# Mutating a nanobody against a DUF4258 protein

The target is a DUF4258 domain-containing protein from Pseudomonadota.

Target sequence: MIRYDTHAEFQIVRRGIPLAWVEETLASPDETEVKDSKRSFLKCYTERGKMLRVVVRESDPRYVITAYFDRRKPCA

Starting nanobody, numbered sequentially along the chain: QVQLVESGGGLVQPGGSLRLSCAASGFTLRRAFMYWVRQAPGKGPEWLSHMIGAGGYEKYTDSVKGRFTISRDNAKNTLYLQMNSLKPDDTAVYYCVAAPFSSPGGEYWGQGTQVTVSS

Modelled complex:
Amino acid sequence: MIRYDTHAEFQIVRRGIPLAWVEETLASPDETEVKDSKRSFLKCYTERGKMLRVVVRESDPRYVITAYFDRRKPCA
Amino acid sequence: QVQLVESGGGLVQPGGSLRLSCAASGFTLRRAFMYWVRQAPGKGPEWLSHMIGAGGYEKYTDSVKGRFTISRDNAKNTLYLQMNSLKPDDTAVYYCVAAPFSSPGGEYWGQGTQVTVSS
Repeated sequence: MIRYDTHAEFQIVRRGIPLAWVEETLASPDETEVKDSKRSFLKCYTERGKMLRVVVRESDPRYVITAYFDRRKPCA
Repeated sequence: QVQLVESGGGLVQPGGSLRLSCAASGFTLRRAFMYWVRQAPGKGPEWLSHMIGAGGYEKYTDSVKGRFTISRDNAKNTLYLQMNSLKPDDTAVYYCVAAPFSSPGGEYWGQGTQVTVSS
């Protein structure tokens, strides 16, 4: 089961990000990367024209730290 | 219902290789966090490796890094552990563990498969 760090779920929903999109991004990412000891999974959502970035703990990917649309990563 | 069935264990000499399989049913492997765990006699469980079933991310504990490879075949809904350069200290029961993305109850364990590394 996907778990959310303290306040992460609330803030993701507040940003207008469906939790189903967090799950889809983990299941079928377009891109992954590691930055600052954190793992990111990225997926293009054409409805928003941007890549959704889901950030998880490096030690256990079950734990979502945050998710947001990355303005520096437009969909192609 | 979620079910995990490990296979491929057995007796092998030091330096040998084995490939463990874990056939999953009741969930899609692509939509799960997947783990290999072993338990040697008289020791606590050791979490060896994990991946997200979609692929693109794999992690290993130091004791097996470079010798073991976690992989999957999403079409067969099956997780694998390739074990090379086996040592007597690798003797244990090996478990497949799954944490499906949306399934309640946390994680599911298979029955385990015995690996014995001995002359």

All structures and effects here come from computational prediction, not measurement.

## Trial 1: R31Y, F101V

In CDR1, R31 forms a salt bridge with target E23; in CDR3, F101 lies against target I2, E23, L26 and A27. Placed in the starting design, R31Y and F101V seem very unfavorable to predicted binding. No reliable pose emerges, perhaps because a charge pair and a broad hydrophobic contact go together.

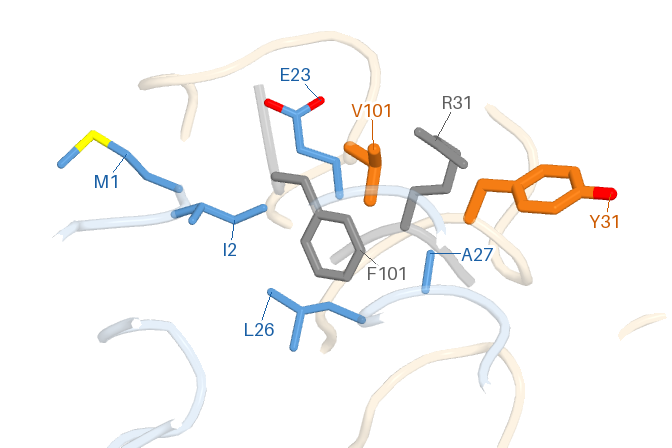
R31Y and F101V near target I2, E23, L26 and A27, with old side chains gray, new ones orange and target residues blue. Each close-up shows one of several predicted models, with close polar atoms joined by dashes; a bond that most other predictions lack is treated as absent in the text.

## Trial 2: Y35W, S103K

Y35 hydrogen-bonds to target D60 and R62, while S103 grazes target M1. Introduce Y35W and S103K and you get essentially no shift in predicted binding. W35 rests on target P61 and R62, possibly trading polar contacts for packing, and K103 stays peripheral. Neither is kept.

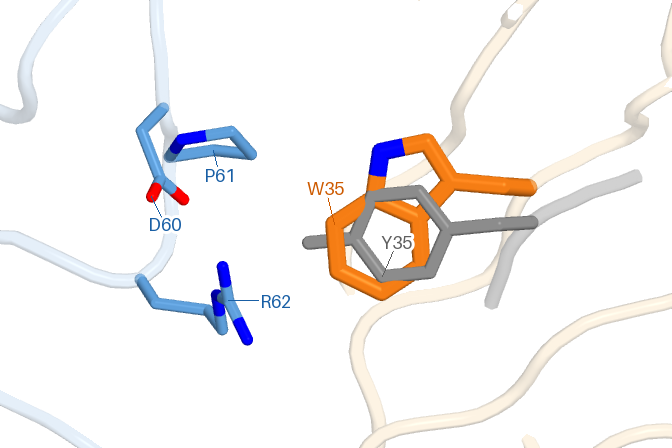
Y35W beside target D60, P61 and R62.

## Trial 3: A99E, P100Q

In CDR3, A99 brushes target M1 and R62, and P100 makes a backbone hydrogen bond with M1. Were the binder to take on A99E and P100Q, predicted binding would improve greatly. Q100 keeps that bond, while E99 hydrogen-bonds to M1's backbone and forms salt bridges with target R3 and R62. Pairing with those arginines is the likeliest explanation, although binder E107 loses its own bridge to R62. This becomes the parent.

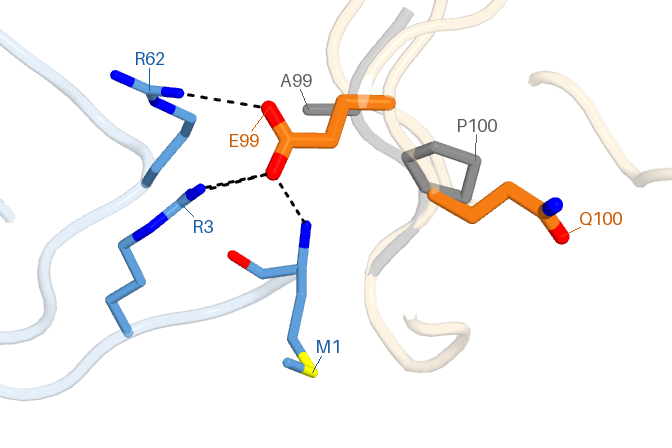
A99E and P100Q with target M1, R3 and R62.

## Trial 4: E99S, Q100P

E99S replaces the acid bridging target R3 and R62, and Q100P restores proline next to target M1. The computed effect is strongly unfavorable. Both positions still bond to M1, but position 99 loses its salt bridges and binder Y57 loses its hold on target E58 and P61. Charge at 99 probably matters, though the returning proline may contribute.

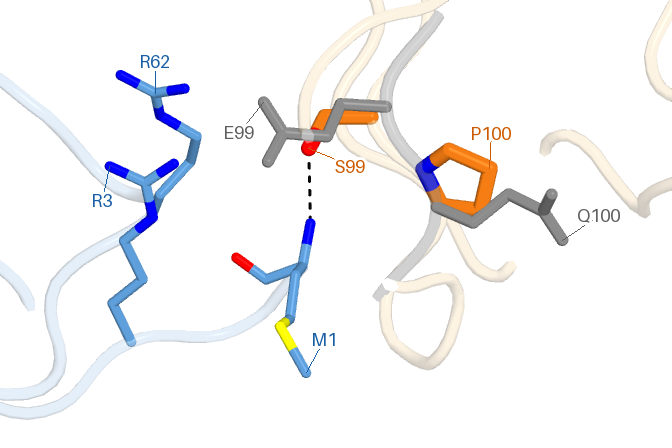
E99S and Q100P with target M1, R3 and R62.

## Trial 5: R30K, I52V

R30 rests on target A27, and I52 in CDR2 on target F41 and P61. R30K and I52V make for a better predicted binder, which becomes the parent. K30 only skims target L26 to S28, V52 keeps both contacts, and binder Y57 gains a hydrogen bond to the backbone of target S59. The smaller side chains may let CDR2 settle, but the contacts offer no clear explanation.

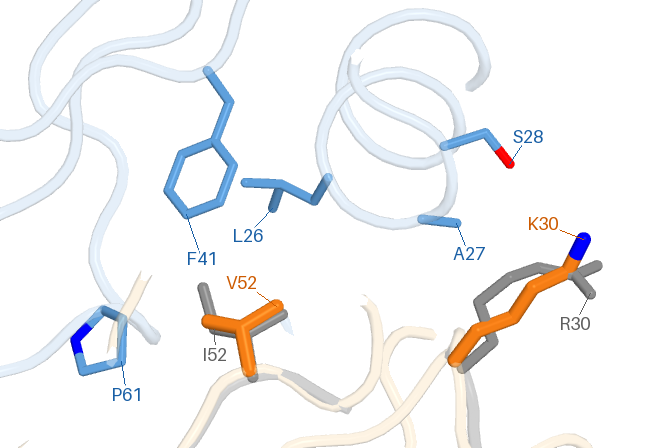
R30K and I52V among target L26, A27, S28, F41 and P61.

## Trial 6: Y35D, S102D

Y35 now just reaches target R62, and S102 sits lightly against target M1 and E23. Y35D and S102D sharply weaken predicted affinity, leaving no dependable pose. D102 may repel E23, and aspartate at 35 gives up the ring that both tyrosine and tryptophan supply.

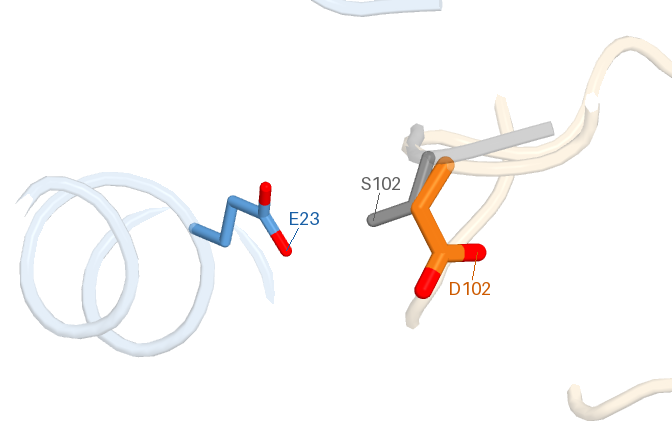
S102D beside target E23.

## Trial 7: F33Y, F101Y

Each mutation adds a hydroxyl to a contact ring: F33 covers target I2, P61 and R62, and F101 the patch around target L26. In the parent, the pair appears highly unfavorable to modelled binding. The complex is no longer convincingly placed, suggesting that at least one site cannot accommodate a polar tip.

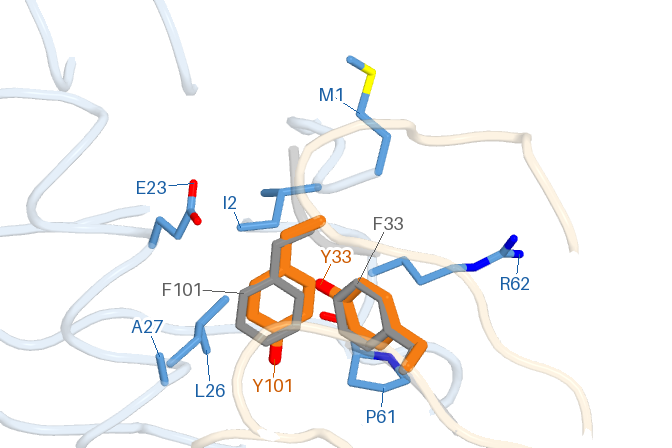
F33Y and F101Y overlaid on the parent's pose, near target I2, L26, P61 and R62.

## Trial 8: G56F, E58T, S102T

G56 makes a backbone hydrogen bond to target R39, binder E58 has no persistent contact, and S102 grazes target M1 and E23. Introduce G56F, E58T and S102T and predicted binding improves, giving a new parent.

F56 keeps the bond and spreads across target P29, D30, E31 and T32. T102 packs against target E23, T58 stays clear, and binder G53 gains a backbone hydrogen bond with target L26. The ring's added coverage plausibly outweighs some contacts lost by binder R31 and V52, though the threonines may share the credit.

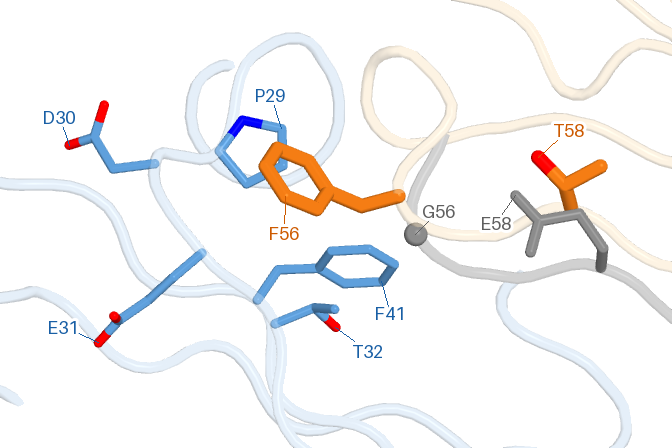
G56F and E58T, with target P29 to T32 and F41.

## Trial 9: R31E, V52L, F56K

R31 pairs with target E23, V52 touches target P61, and F56 covers target P29 to T32. With R31E, V52L and F56K, the result would be a steep loss of predicted binding. No credible pose remains. An acid facing E23 is an obvious suspect, but so is losing the ring at 56.

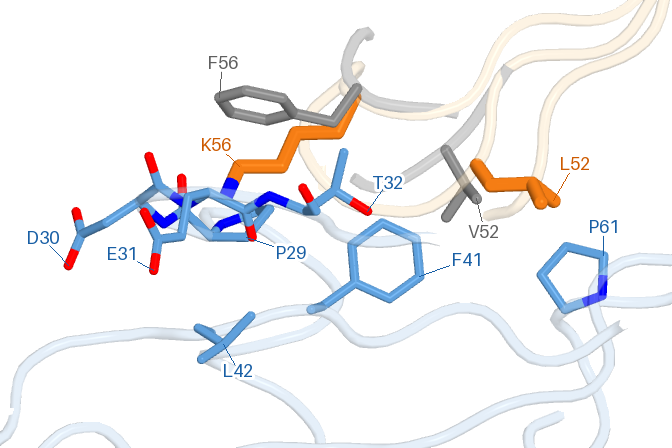
V52L and F56K overlaid on the parent's pose, near target P29 to T32, F41 and P61.

## Trial 10: Y35R, H50G

Y35 lies at the edge of target R62, and H50 leans on target P61. For Y35R with H50G, the predicted effect is severely unfavorable, and the pose becomes uncertain. Arginine probably brings like charges together, while glycine removes the support under P61.

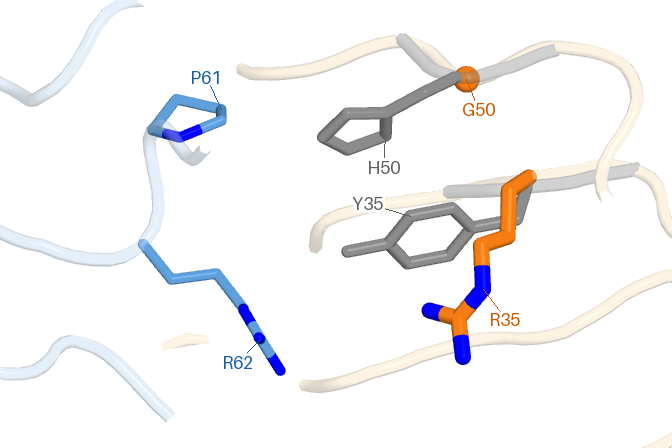
Y35R and H50G overlaid on the parent's pose, beside target P61 and R62.

## Trial 11: K30R, F56S, Y57H

K30 skims target A27 and S28, and F56 covers target P29 to T32. Y57 contacts target R39, F41, E58 and P61, hydrogen-bonding to E58's backbone. K30R, F56S and Y57H make for a much worse predicted binder, with no settled pose. Earlier parents carried R30, so shrinking the CDR2 aromatics is the likelier cause.

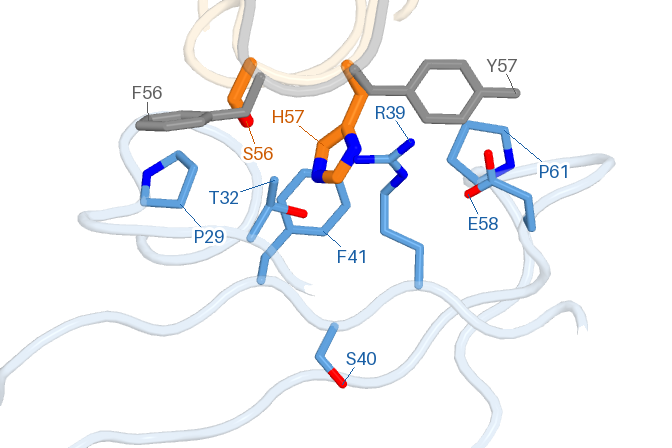
F56S and Y57H overlaid on the parent's pose, near target P29, T32, R39, F41 and P61.

## Trial 12: F33L, F101M

F33 and F101 both touch target I2, with F33 extending to P61 and R62, and F101 to L26 and A27. F33L and F101M greatly weaken computed affinity, and no trustworthy pose is found. Both replacements are hydrophobic, so a flat ring's shape may matter at one or both sites.

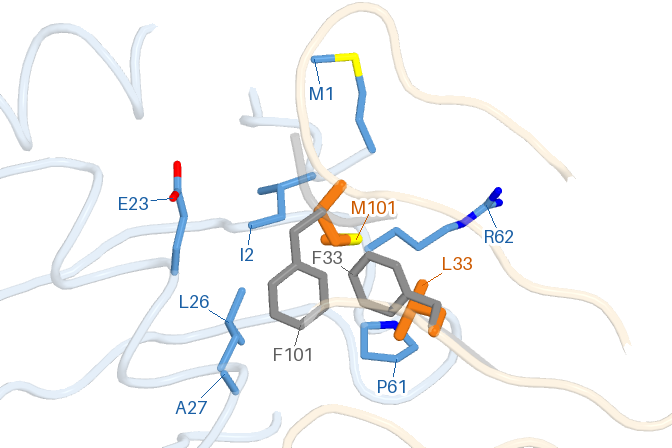
F33L and F101M overlaid on the parent's pose, near target I2, L26, P61 and R62.

## Trial 13: Y57I, F101H, S103F

Y57 lies across target R39, F41, E58 and P61, F101 covers target I2, L26 and A27, and S103 grazes target M1. Together, Y57I, F101H and S103F seem deeply unfavorable to predicted binding. The pose is unresolved. Isoleucine cannot reproduce tyrosine's hydrogen bond, and histidine probably suits a nonpolar patch poorly; F103's role is unclear.

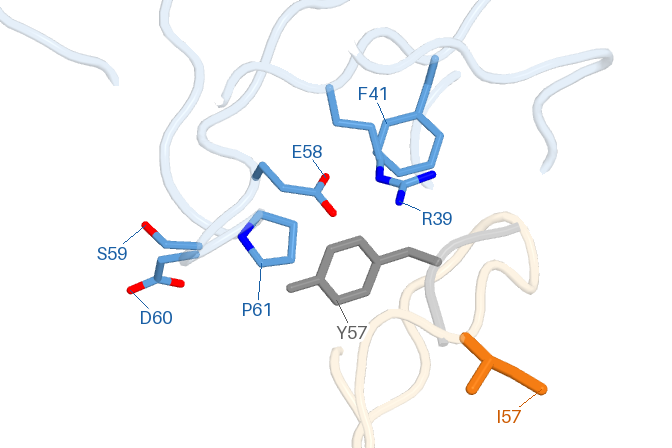
Y57I overlaid on the parent's pose, near target R39, F41, E58 and P61.

## Trial 14: G53M, Y57N

G53 bonds backbone to backbone with target L26, and Y57 spans target F41 and P61. Introduce G53M and Y57N and you get a large decline in modelled binding, without a reliable pose. Methionine may crowd that close approach, while asparagine offers little packing surface.

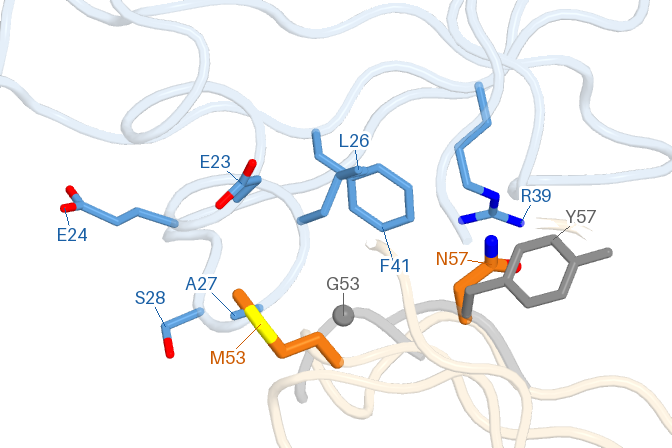
G53M and Y57N overlaid on the parent's pose, near target L26, A27, R39 and F41.

## Trial 15: F56G, S103R

F56 sits on target P29 to T32, and S103 just meets target M1. Were the binder to take on F56G and S103R, predicted binding would fall substantially. G56 still bonds to target R39, but the ring's packing disappears, as does the bond from binder G53 to target L26. R103 stays peripheral, as K103 did, which points toward the missing phenylalanine.

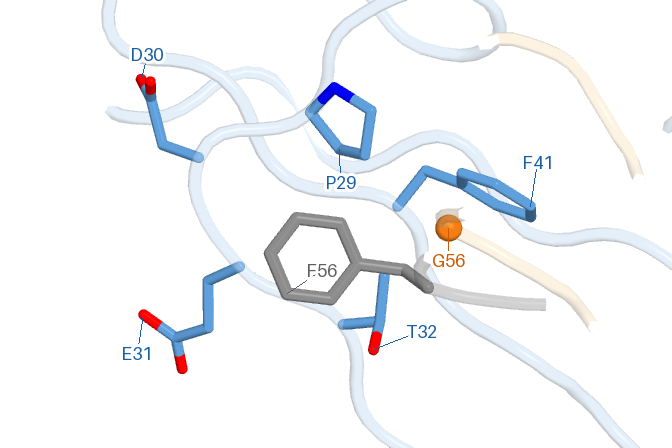
F56G with target P29 to T32 and F41.

## Trial 16: F56I, Y57I, F101G

These mutations replace the rings lying on target P29 to T32 (F56), F41 and P61 (Y57), and I2, L26 and A27 (F101). The computed effect is heavily unfavorable, with no convincing pose. Branched side chains and glycine presumably cannot cover the same surface, though the individual costs are inseparable.

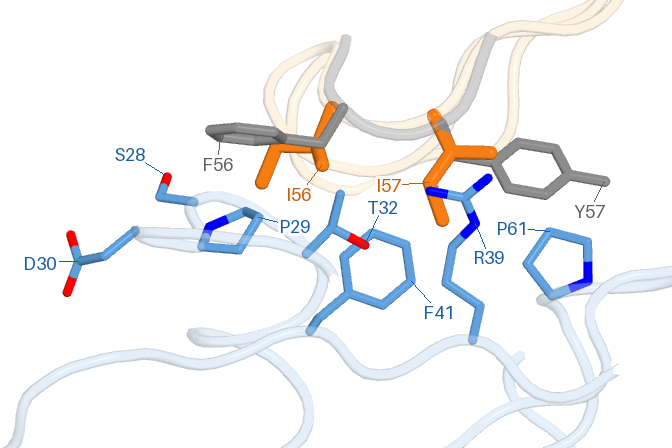
F56I and Y57I overlaid on the parent's pose, near target P29, T32, F41 and P61.

## Trial 17: G53I, Y57K

G53 approaches the backbone of target L26, and Y57 rests against target R39 and F41. G53I and Y57K make for a far worse predicted binder, whose placement is uncertain. Bulk at 53 may again obstruct the approach, and lysine replaces a ring with a positive charge near R39.

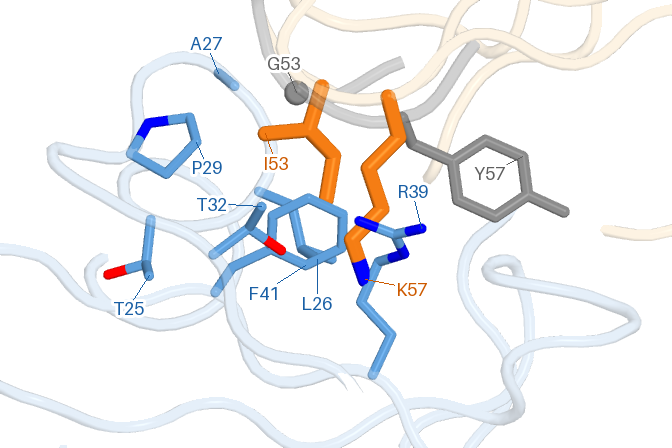
G53I and Y57K overlaid on the parent's pose, near target L26, A27, R39 and F41.

## The best design

The trial 8 design is the best overall, carrying R30K, I52V, G56F, E58T, A99E, P100Q and S102T. Its interface is confidently modelled, and it is predicted to bind far better than the start.

Final sequence: QVQLVESGGGLVQPGGSLRLSCAASGFTLKRAFMYWVRQAPGKGPEWLSHMVGAGFYTKYTDSVKGRFTISRDNAKNTLYLQMNSLKPDDTAVYYCVAEQFTSPGGEYWGQGTQVTVSS

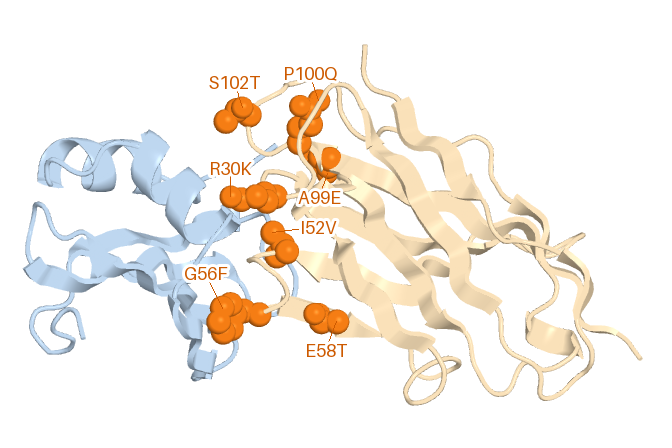
The final complex, with the target pale blue, the binder pale orange and side chains changed from the start as orange spheres.

## What the target wants

The predictions favor an aromatic-rich binder: F33 on target I2, P61 and R62; F101 on target I2, L26 and A27; F56 along target P29 to T32; and Y57 across target R39, F41, E58 and P61. Binder H50 and V52 add packing around P61, and T102 rests on target E23.

They also favor complementary charges, with an acid at binder 99 between target R3 and R62, and binder R31 opposite target E23. Binder K59 pairs with target E58, despite lying near target R39. Backbone hydrogen bonds tie binder 100 and 101 to target M1 and I2, and binder G53 to target L26.

The models argue against replacing the main aromatics, even conservatively, adding bulk at binder 53, putting a charge at 35, or facing target E23 with an acid. Since every trial combines mutations, these preferences are inferences from the pattern as a whole.